Side-chain replacements in a minibinder against a STAS/SEC14 domain protein

The binder covers a largely helical surface of a STAS/SEC14 domain-containing protein from Flavobacteriaceae, where leucine, valine and tyrosine side chains lie alongside lysines and a stretch of loop. The target sequence may represent just one domain of that protein. The binder has 78 residues and four helices.

Target: MKENIPDSTYAPPTWKHHNNVEYINMDFSKLSSDEMVINFFADTLDLVLQRPDKSVRVFADVKSIKIKPSTMRVLKEYGKKGQPKVKKSVMVGTVGLVSLLMKVYVNYTGSKMKFFTDYDIAMEYLTSD

Starting binder: SPRADLQALLRRLLRLTRENGITGLADQVEYILDLVDDAPPGAGDDNPAIREDVAAFSAMGDDELVAHARAANRQLFD

Predicted starting complex, target first:
């Protein structure tokens, strides 16, 4: 019953709430291929485009993300399309040089994403005004 | 300038990763450097967190920086 089609193990993005504030939770820990990551971003974009401009809050946990440079370019294009809808976004889970490279990537793609080391602090920032 | 400091670090990283056979990360560093080099004037607001990281990594000697590059390569590709 719980083991059906290979794509049934894919967990699409969902709206979540923290203290009655809605956000998209982007958890990459269950995405085991570049194809799944691309699909996850595409599905996220579909949810985000349904909302008013400057209304969406995004929480991205990238602790387990592994992607090729070609995938990063695709994700850049999806992020660009969704950016007018974003009010606030945060990222956790980067360390060392990966953290620097990701910060530069996000910053130079026009994202206003903020980086945090602490999950609870990131969530508090994300869900406040 | 903060942008020039970042570019200098990224160019140093590109050289060191290529010289040390860290090719996966070298490709990423080159892509990121191209983003920064190609950004129009006024793009990419000043970012204090980036400045702090750039200062920390720029202060490292080459051997230590290579060790960080190998760790990053393992995290992204291994």
């Amino acid at each position: 019953m719980k083991e059906n089609i290979p794509d049934s193990t894919y967990a699409p993005p969902t709206w979540k709430h923290h203290n009655n504030v809605e956000y998209i939770n982007m958890d990459f820990s269950k995405l085991s291929s570049d194809e799944m990551v691309i699909n996850f971003f595409a599905d996220t974009l579909d949810l985000v485009l349904q909302r008013p401009d400057k209304s969406v809050r995004v929480f991205a946990d990238v602790k387990s993300i592994k992607i090729k440079p070609s995938t990063m370019r695709v994700l850049k294009e999806y992020g660009k399309k969704g950016q007018p809808k974003v009010k606030k976004s945060v990222m956790v889970g980067t360390v060392g040089l990966v953290s620097l490279l990701m910060k530069v990537y996000v910053n130079y793609t026009g994202s206003k994403m903020k980086f945090f080391t602490d999950y609870d602090i990131a969530m508090e920032y994300l869900t406040s005004d | 300038s903060p942008r020039a400091d970042l570019q200098a670090l990224l160019r140093r990283l590109l050289r060191l990763t290529r010289e040390n056979g860290i090719t996966g990360l070298a490709d990423q560093v080159e892509y990121i450097l191209d983003l920064v080099d190609d950004a129009p004037p006024g793009a990419g607001d000043d970012n204090p967190a980036i400045r702090e990281d750039v200062a920390a990594f720029s202060a490292m000697g080459d051997d230590e920086l290579v060790a960080h590059a190998r760790a990053a390569n393992r995290q992204l590709f291994d």

All structures here are computed rather than measured, and so is every verdict on whether binding rises, falls or holds. Each step makes one or more replacements in the running best, which is at first the starting binder, and only a predicted improvement is carried forward.

1. Does the L65V/L76S variant gain or lose affinity for the target compared with the running best? Prediction: It loses affinity, and the starting binder stays. Both positions lie in binder helix 4. Position 65 has no stable contact with the target as leucine or valine, whereas L76 rests against target V98 and the small, polar serine gives up that contact. Binder R74 also loses its backbone hydrogen bond to target K66. L76S is the likelier cause, though the paired replacements cannot be separated.

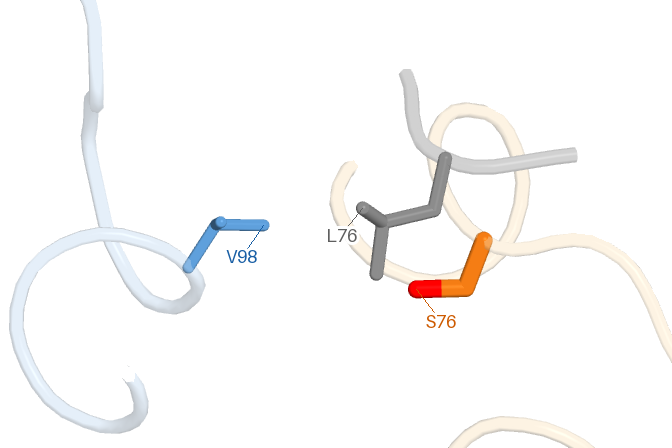
L76S beside target V98, with the old side chain in gray, the new one in orange and the target residue in blue. These views use one predicted model apiece and draw its polar contacts as dashes; the discussion ignores those that don't recur across predictions.

2. Does R74W compromise binding? Prediction: No, binding is intact but no better, so arginine stays. This helix 4 residue hydrogen-bonds to target K66 through its backbone, which tryptophan can supply just as well, and that probably explains the tolerance. Elsewhere, binder D45 picks up a hydrogen bond to target Y108.

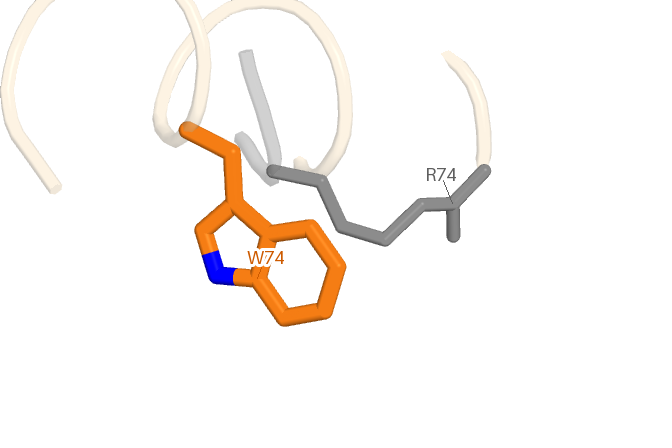
R74W, with no target residue near enough to be drawn.

3. Is L13W a good idea or a bad idea for binding? Prediction: Neither, really. Binding holds steady, and leucine stays. Either side chain reaches from binder helix 1 to target L97. With the bulkier ring, binder L25, D45 and N47 gain contacts, while binder D53 loses touch with target L100 and binder F57 with target L97. These gains and losses may roughly cancel.

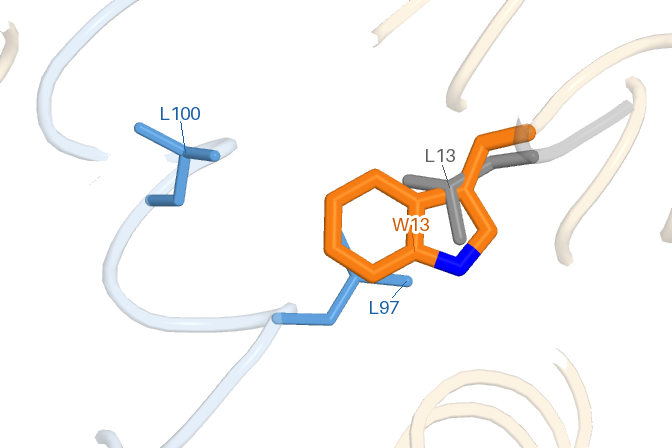
L13W with target L97 and L100.

4. True or false: compared with the running best, Q75H changes binding very little? Prediction: False; binding improves, and Q75H joins the running best. In binder helix 4, glutamine lies against target V98 and makes a backbone hydrogen bond to target K66. Histidine keeps both and adds hydrogen bonds to the backbone of target V62 and K63. Its ring is more rigid than the glutamine side chain and can both donate and accept hydrogen bonds, which plausibly suits the exposed backbone of this loop.

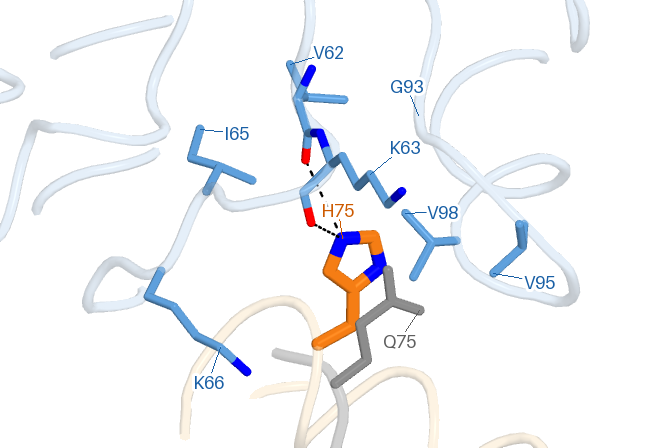
Q75H among target residues including V62, K63, K66 and V98.

5. Compared with the running best, does L76D gain or lose affinity? Prediction: It loses affinity and is set aside. Binder L76 now has a backbone-to-backbone hydrogen bond with target I67 as well as its contact with target V98, and aspartate keeps neither. Binder L25, Y31 and R74 also lose contacts. A charged group is costly to bury against a nonpolar surface, so aspartate probably pulls away and disturbs its surroundings.

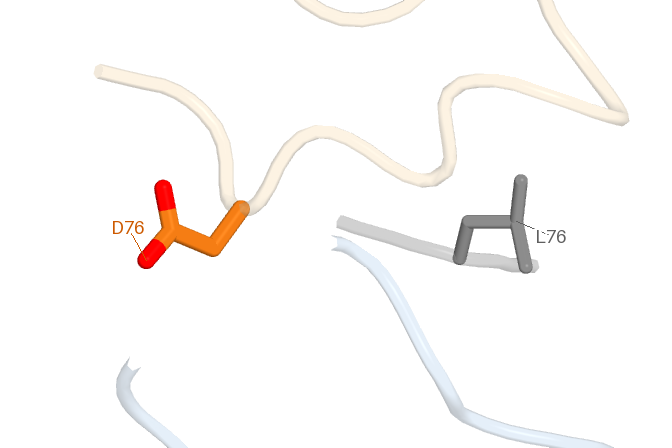
L76D, with the old binder overlaid on the new pose and no target residue close enough to show.

6. Does H68P/D78Q compromise binding? Prediction: It doesn't; it strengthens it, and both replacements are carried forward. In binder helix 4, histidine only grazes target L97, while proline settles its nonpolar ring against it. At the binder's last residue, aspartate and glutamine alike just brush target K66. The new packing may help, as may the removal of a negative charge, but neither replacement can be credited alone.

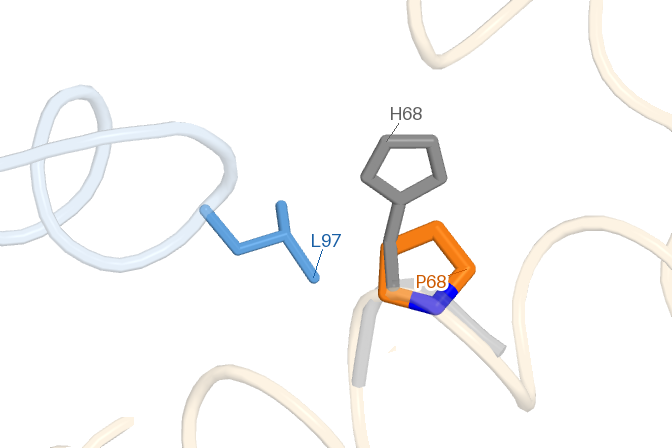
H68P next to target L97.

7. What about R3T: good idea or bad idea for binding? Prediction: Neither; binding stays about level, and the running best is unchanged. Near the start of binder helix 1, both arginine and threonine make only glancing contact with target Y108, so there seems little to lose. The contacts of binder G44 and N47 with target N107 disappear at no evident cost.

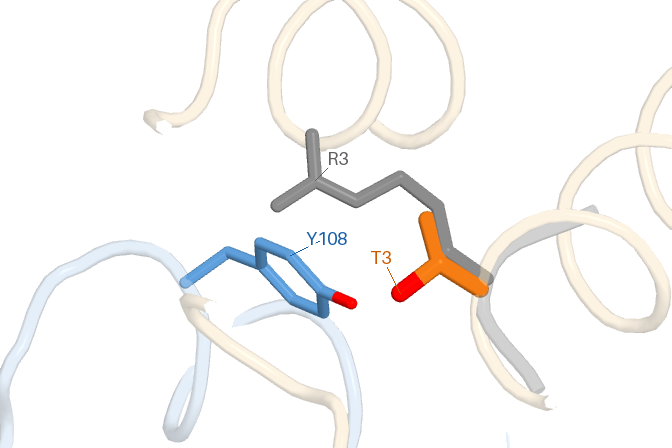
R3T near target Y108.

8. True or false: Y31L makes very little difference to binding? Prediction: False; binding deteriorates, so tyrosine stays. From binder helix 2, Y31 lies against target K76 and Y105. Leucine loses both partners and meets target R73 instead. Being shorter and wholly nonpolar, it may be a poor match for a patch of charged and aromatic side chains.

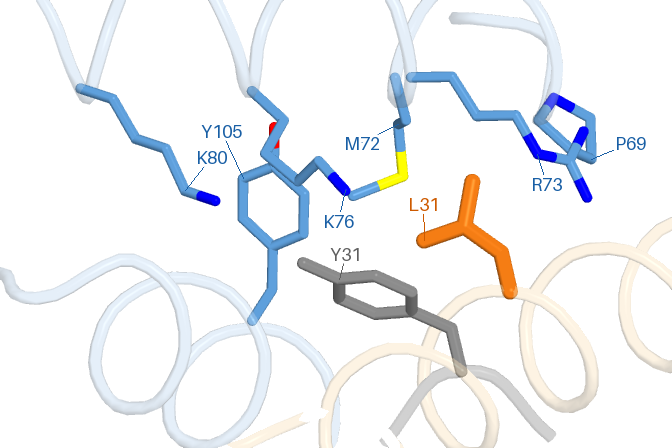
Y31L amid target residues including R73, K76 and Y105.

9. Does the I50V variant gain or lose affinity for the target? Prediction: Neither; affinity is conserved, and isoleucine remains. I50 in binder helix 3 touches target K103, V104 and N107. Valine, one carbon smaller, keeps only the contact with target K103, which suggests that the other two contribute little from this position.

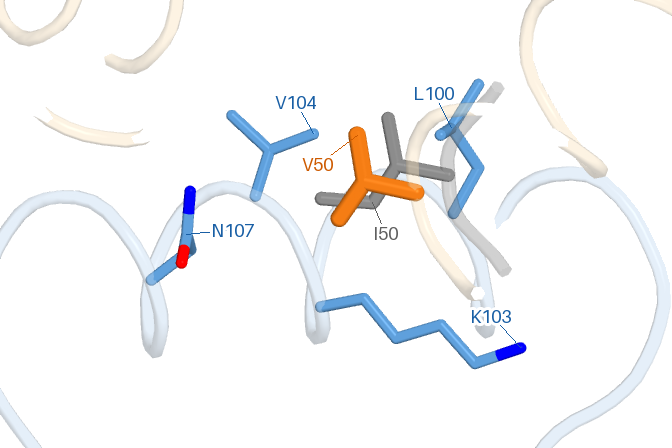
I50V with target L100, K103, V104 and N107.

10. Is binding compromised by G44S? Prediction: No, it is preserved, though without a gain to carry forward. This binder loop residue makes a backbone hydrogen bond to target N107 as either glycine or serine. The serine side chain also touches target Y108, but so small a contact apparently adds little.

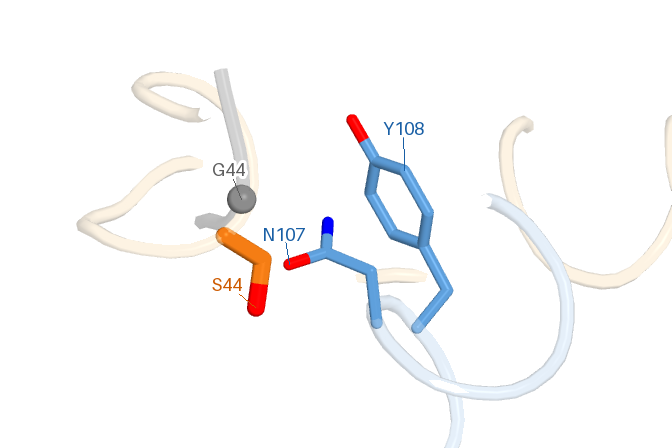
G44S beside target N107 and Y108.

11. L76Q: good idea or bad idea for binding? Prediction: Bad idea; binding drops sharply, and leucine stays. Glutamine retains the backbone hydrogen bond with target I67 and the contact with target V98, but not the contact that leucine now makes with target M72. Binder Q28 and R74 lose hydrogen bonds and binder P68 leaves target L97, while binder D27 moves against target P69. As with serine and aspartate, a polar side chain seems ill suited to this hydrophobic site, even when it stays in contact.

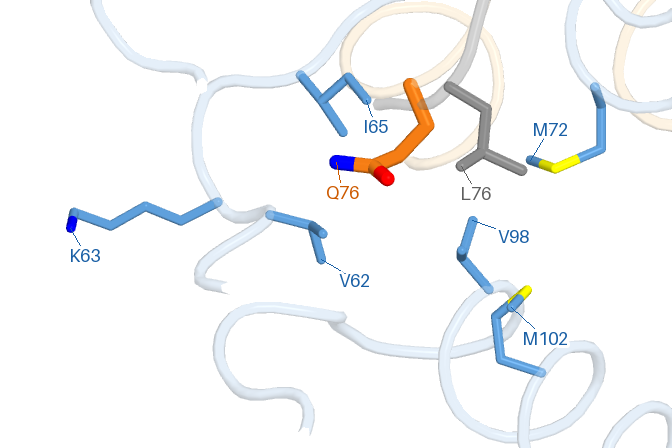
L76Q among target residues including I65, M72, V98 and M102.

12. True or false: G24M/F77M leaves binding much as it is in the running best? Prediction: False; binding deteriorates greatly, and the pair is dropped. F77 in binder helix 4 covers target K68, P69 and M72, while G24 in binder helix 2 only skims target P69. Neither methionine holds a lasting contact. Binder Q28 and Y31 shift from target K76 to other partners, and binder R74 loses its backbone hydrogen bond. Losing the aromatic ring, crowding the space left by glycine, or both could be responsible.

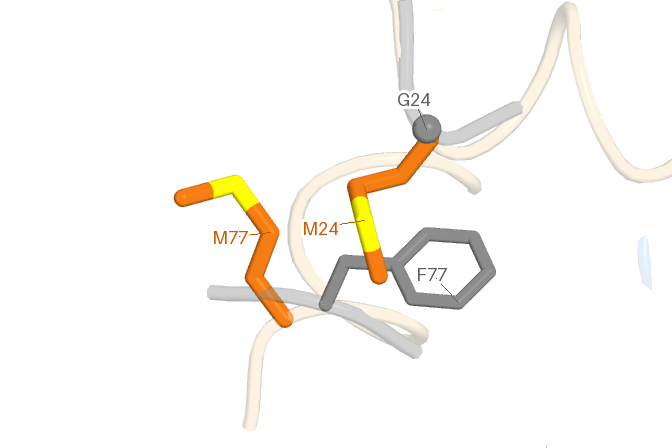
G24M/F77M, with the old binder overlaid on the new pose and no target residue within drawing range.

13. Is affinity gained or lost with D45G? Prediction: Neither; it is conserved, and the running best keeps aspartate. Glycine removes the hydrogen bond from this binder loop position to target Y108, and binder N47 stops resting on target N107. Water can readily replace an exposed hydrogen bond, which may be why this one appears dispensable.

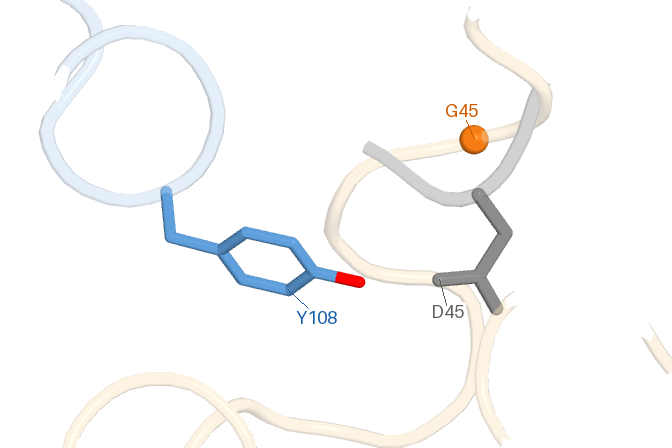
D45G near target Y108.

14. Does Q28M compromise binding? Prediction: No, it strengthens it, and Q28M enters the running best. Glutamine in binder helix 2 touches target M72 and hydrogen-bonds to target K76. Methionine trades that bond for broader packing against target I67, P69 and M72, a nonpolar patch that plausibly prefers its flexible, hydrophobic chain. Other contacts adjust too: binder Y31 exchanges target K76 for P69 and R73, binder H75 gains packing against target K63, and binder F77 leaves target K68 and P69.

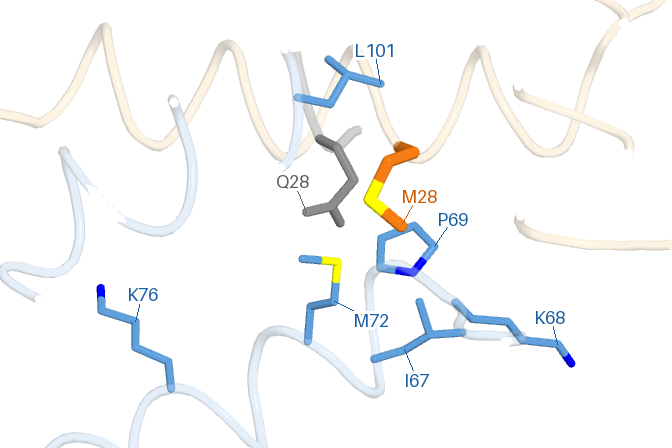
Q28M with target residues including I67, P69, M72 and K76.

15. Is Y31Q/D45G good or bad for binding? Prediction: Neither, really; binding holds steady, and the pair is not adopted. Binder Y31 now lies against target P69, M72, R73 and Y105. Glutamine keeps the contact with target R73 and hydrogen-bonds to target Y105 and the backbone of target P69. D45G, neutral by itself, again removes the bond to target Y108, and binder M28 shifts from target I67 and P69 to L101. Glutamine's hydrogen bonds may make up for the missing ring in a way leucine cannot, although Y31L is tested before Q28M is in place.

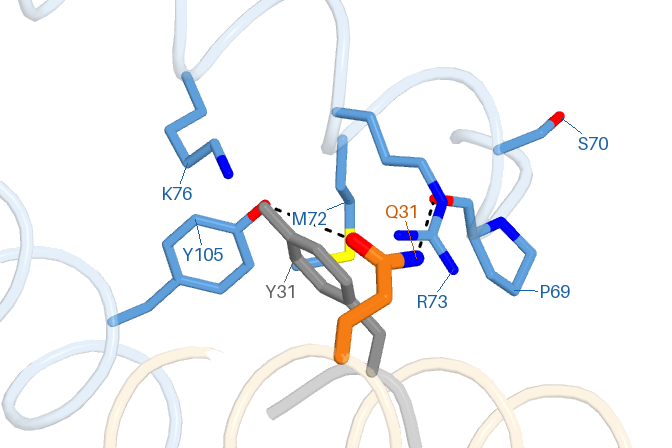
Y31Q among target residues including P69, M72, R73 and Y105.

16. True or false: P68M changes binding to the target very little? Prediction: True, so proline stays. Both nonpolar side chains sit against target L97, suggesting that this spot does not depend on proline's particular shape. Binder D53 loses its contact with target L100 without apparent penalty.

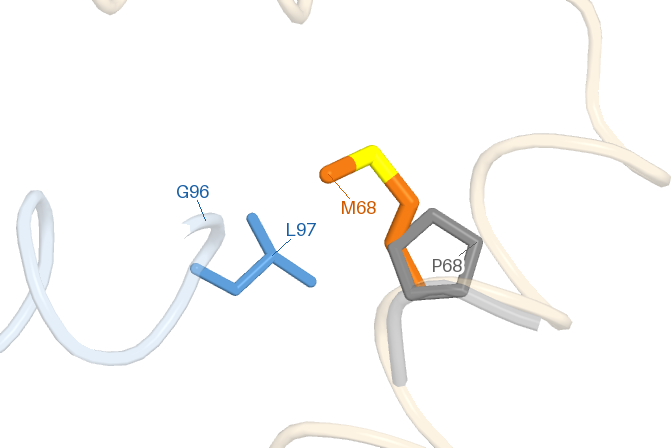
P68M beside target G96 and L97.

17. Does the D27T variant gain or lose affinity compared with the running best? Prediction: It loses a great deal of affinity, and aspartate stays. D27 in binder helix 2 hardly reaches target P69, whereas threonine presses against it. Meanwhile binder M28 loses target I67 and binder Y31 loses target P69. The branched threonine may displace these neighbors, but such modest contact changes do not fully explain the size of the drop.

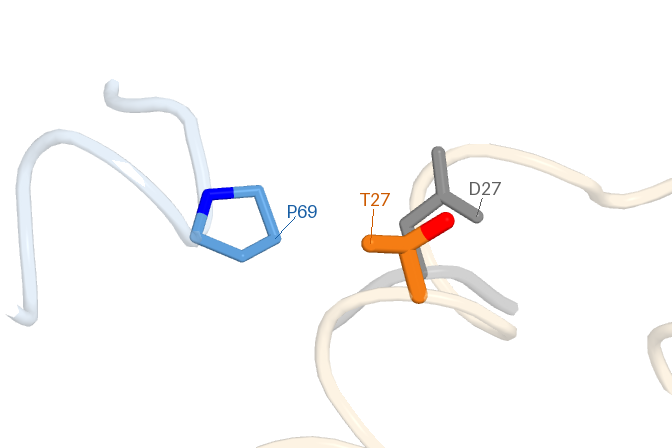
D27T next to target P69.

The best design overall is the one from step 14. It carries Q28M/H68P/Q75H/D78Q and is predicted to bind far better than the starting binder, with a confidently modelled interface.

Final binder: SPRADLQALLRRLLRLTRENGITGLADMVEYILDLVDDAPPGAGDDNPAIREDVAAFSAMGDDELVAPARAANRHLFQ

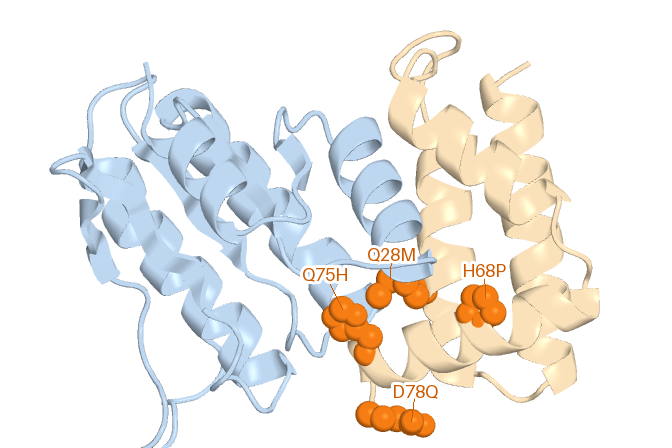
The whole final complex, with the target in pale blue, the binder in pale orange and the side chains that differ from the start as orange spheres.

What does this target want from a binder? The predictions favor hydrophobic packing around target I67, P69, M72 and V98, with leucine at binder position 76 and methionine at 28, together with a histidine at 75 that hydrogen-bonds to the target's loop backbone. Binder position 31 does best with a side chain that reaches target Y105, whether tyrosine by packing or glutamine by hydrogen bonding. At binder position 68, proline and methionine serve about equally against target L97, though the benefit of H68P is seen only together with D78Q. Binder L6, L13, V29, I32, L35, V36 and F57 cover the target helix running from L97 to T109, and binder D53 forms a salt bridge with target K103, but of these only position 13 is tested.

The predictions disfavor polar or charged side chains at binder position 76, leucine at 31, threonine at 27 and the G24M/F77M pair. They are largely indifferent to the replacements tried at binder positions 3, 13, 44, 45, 50 and 74, even where a contact is gained or lost.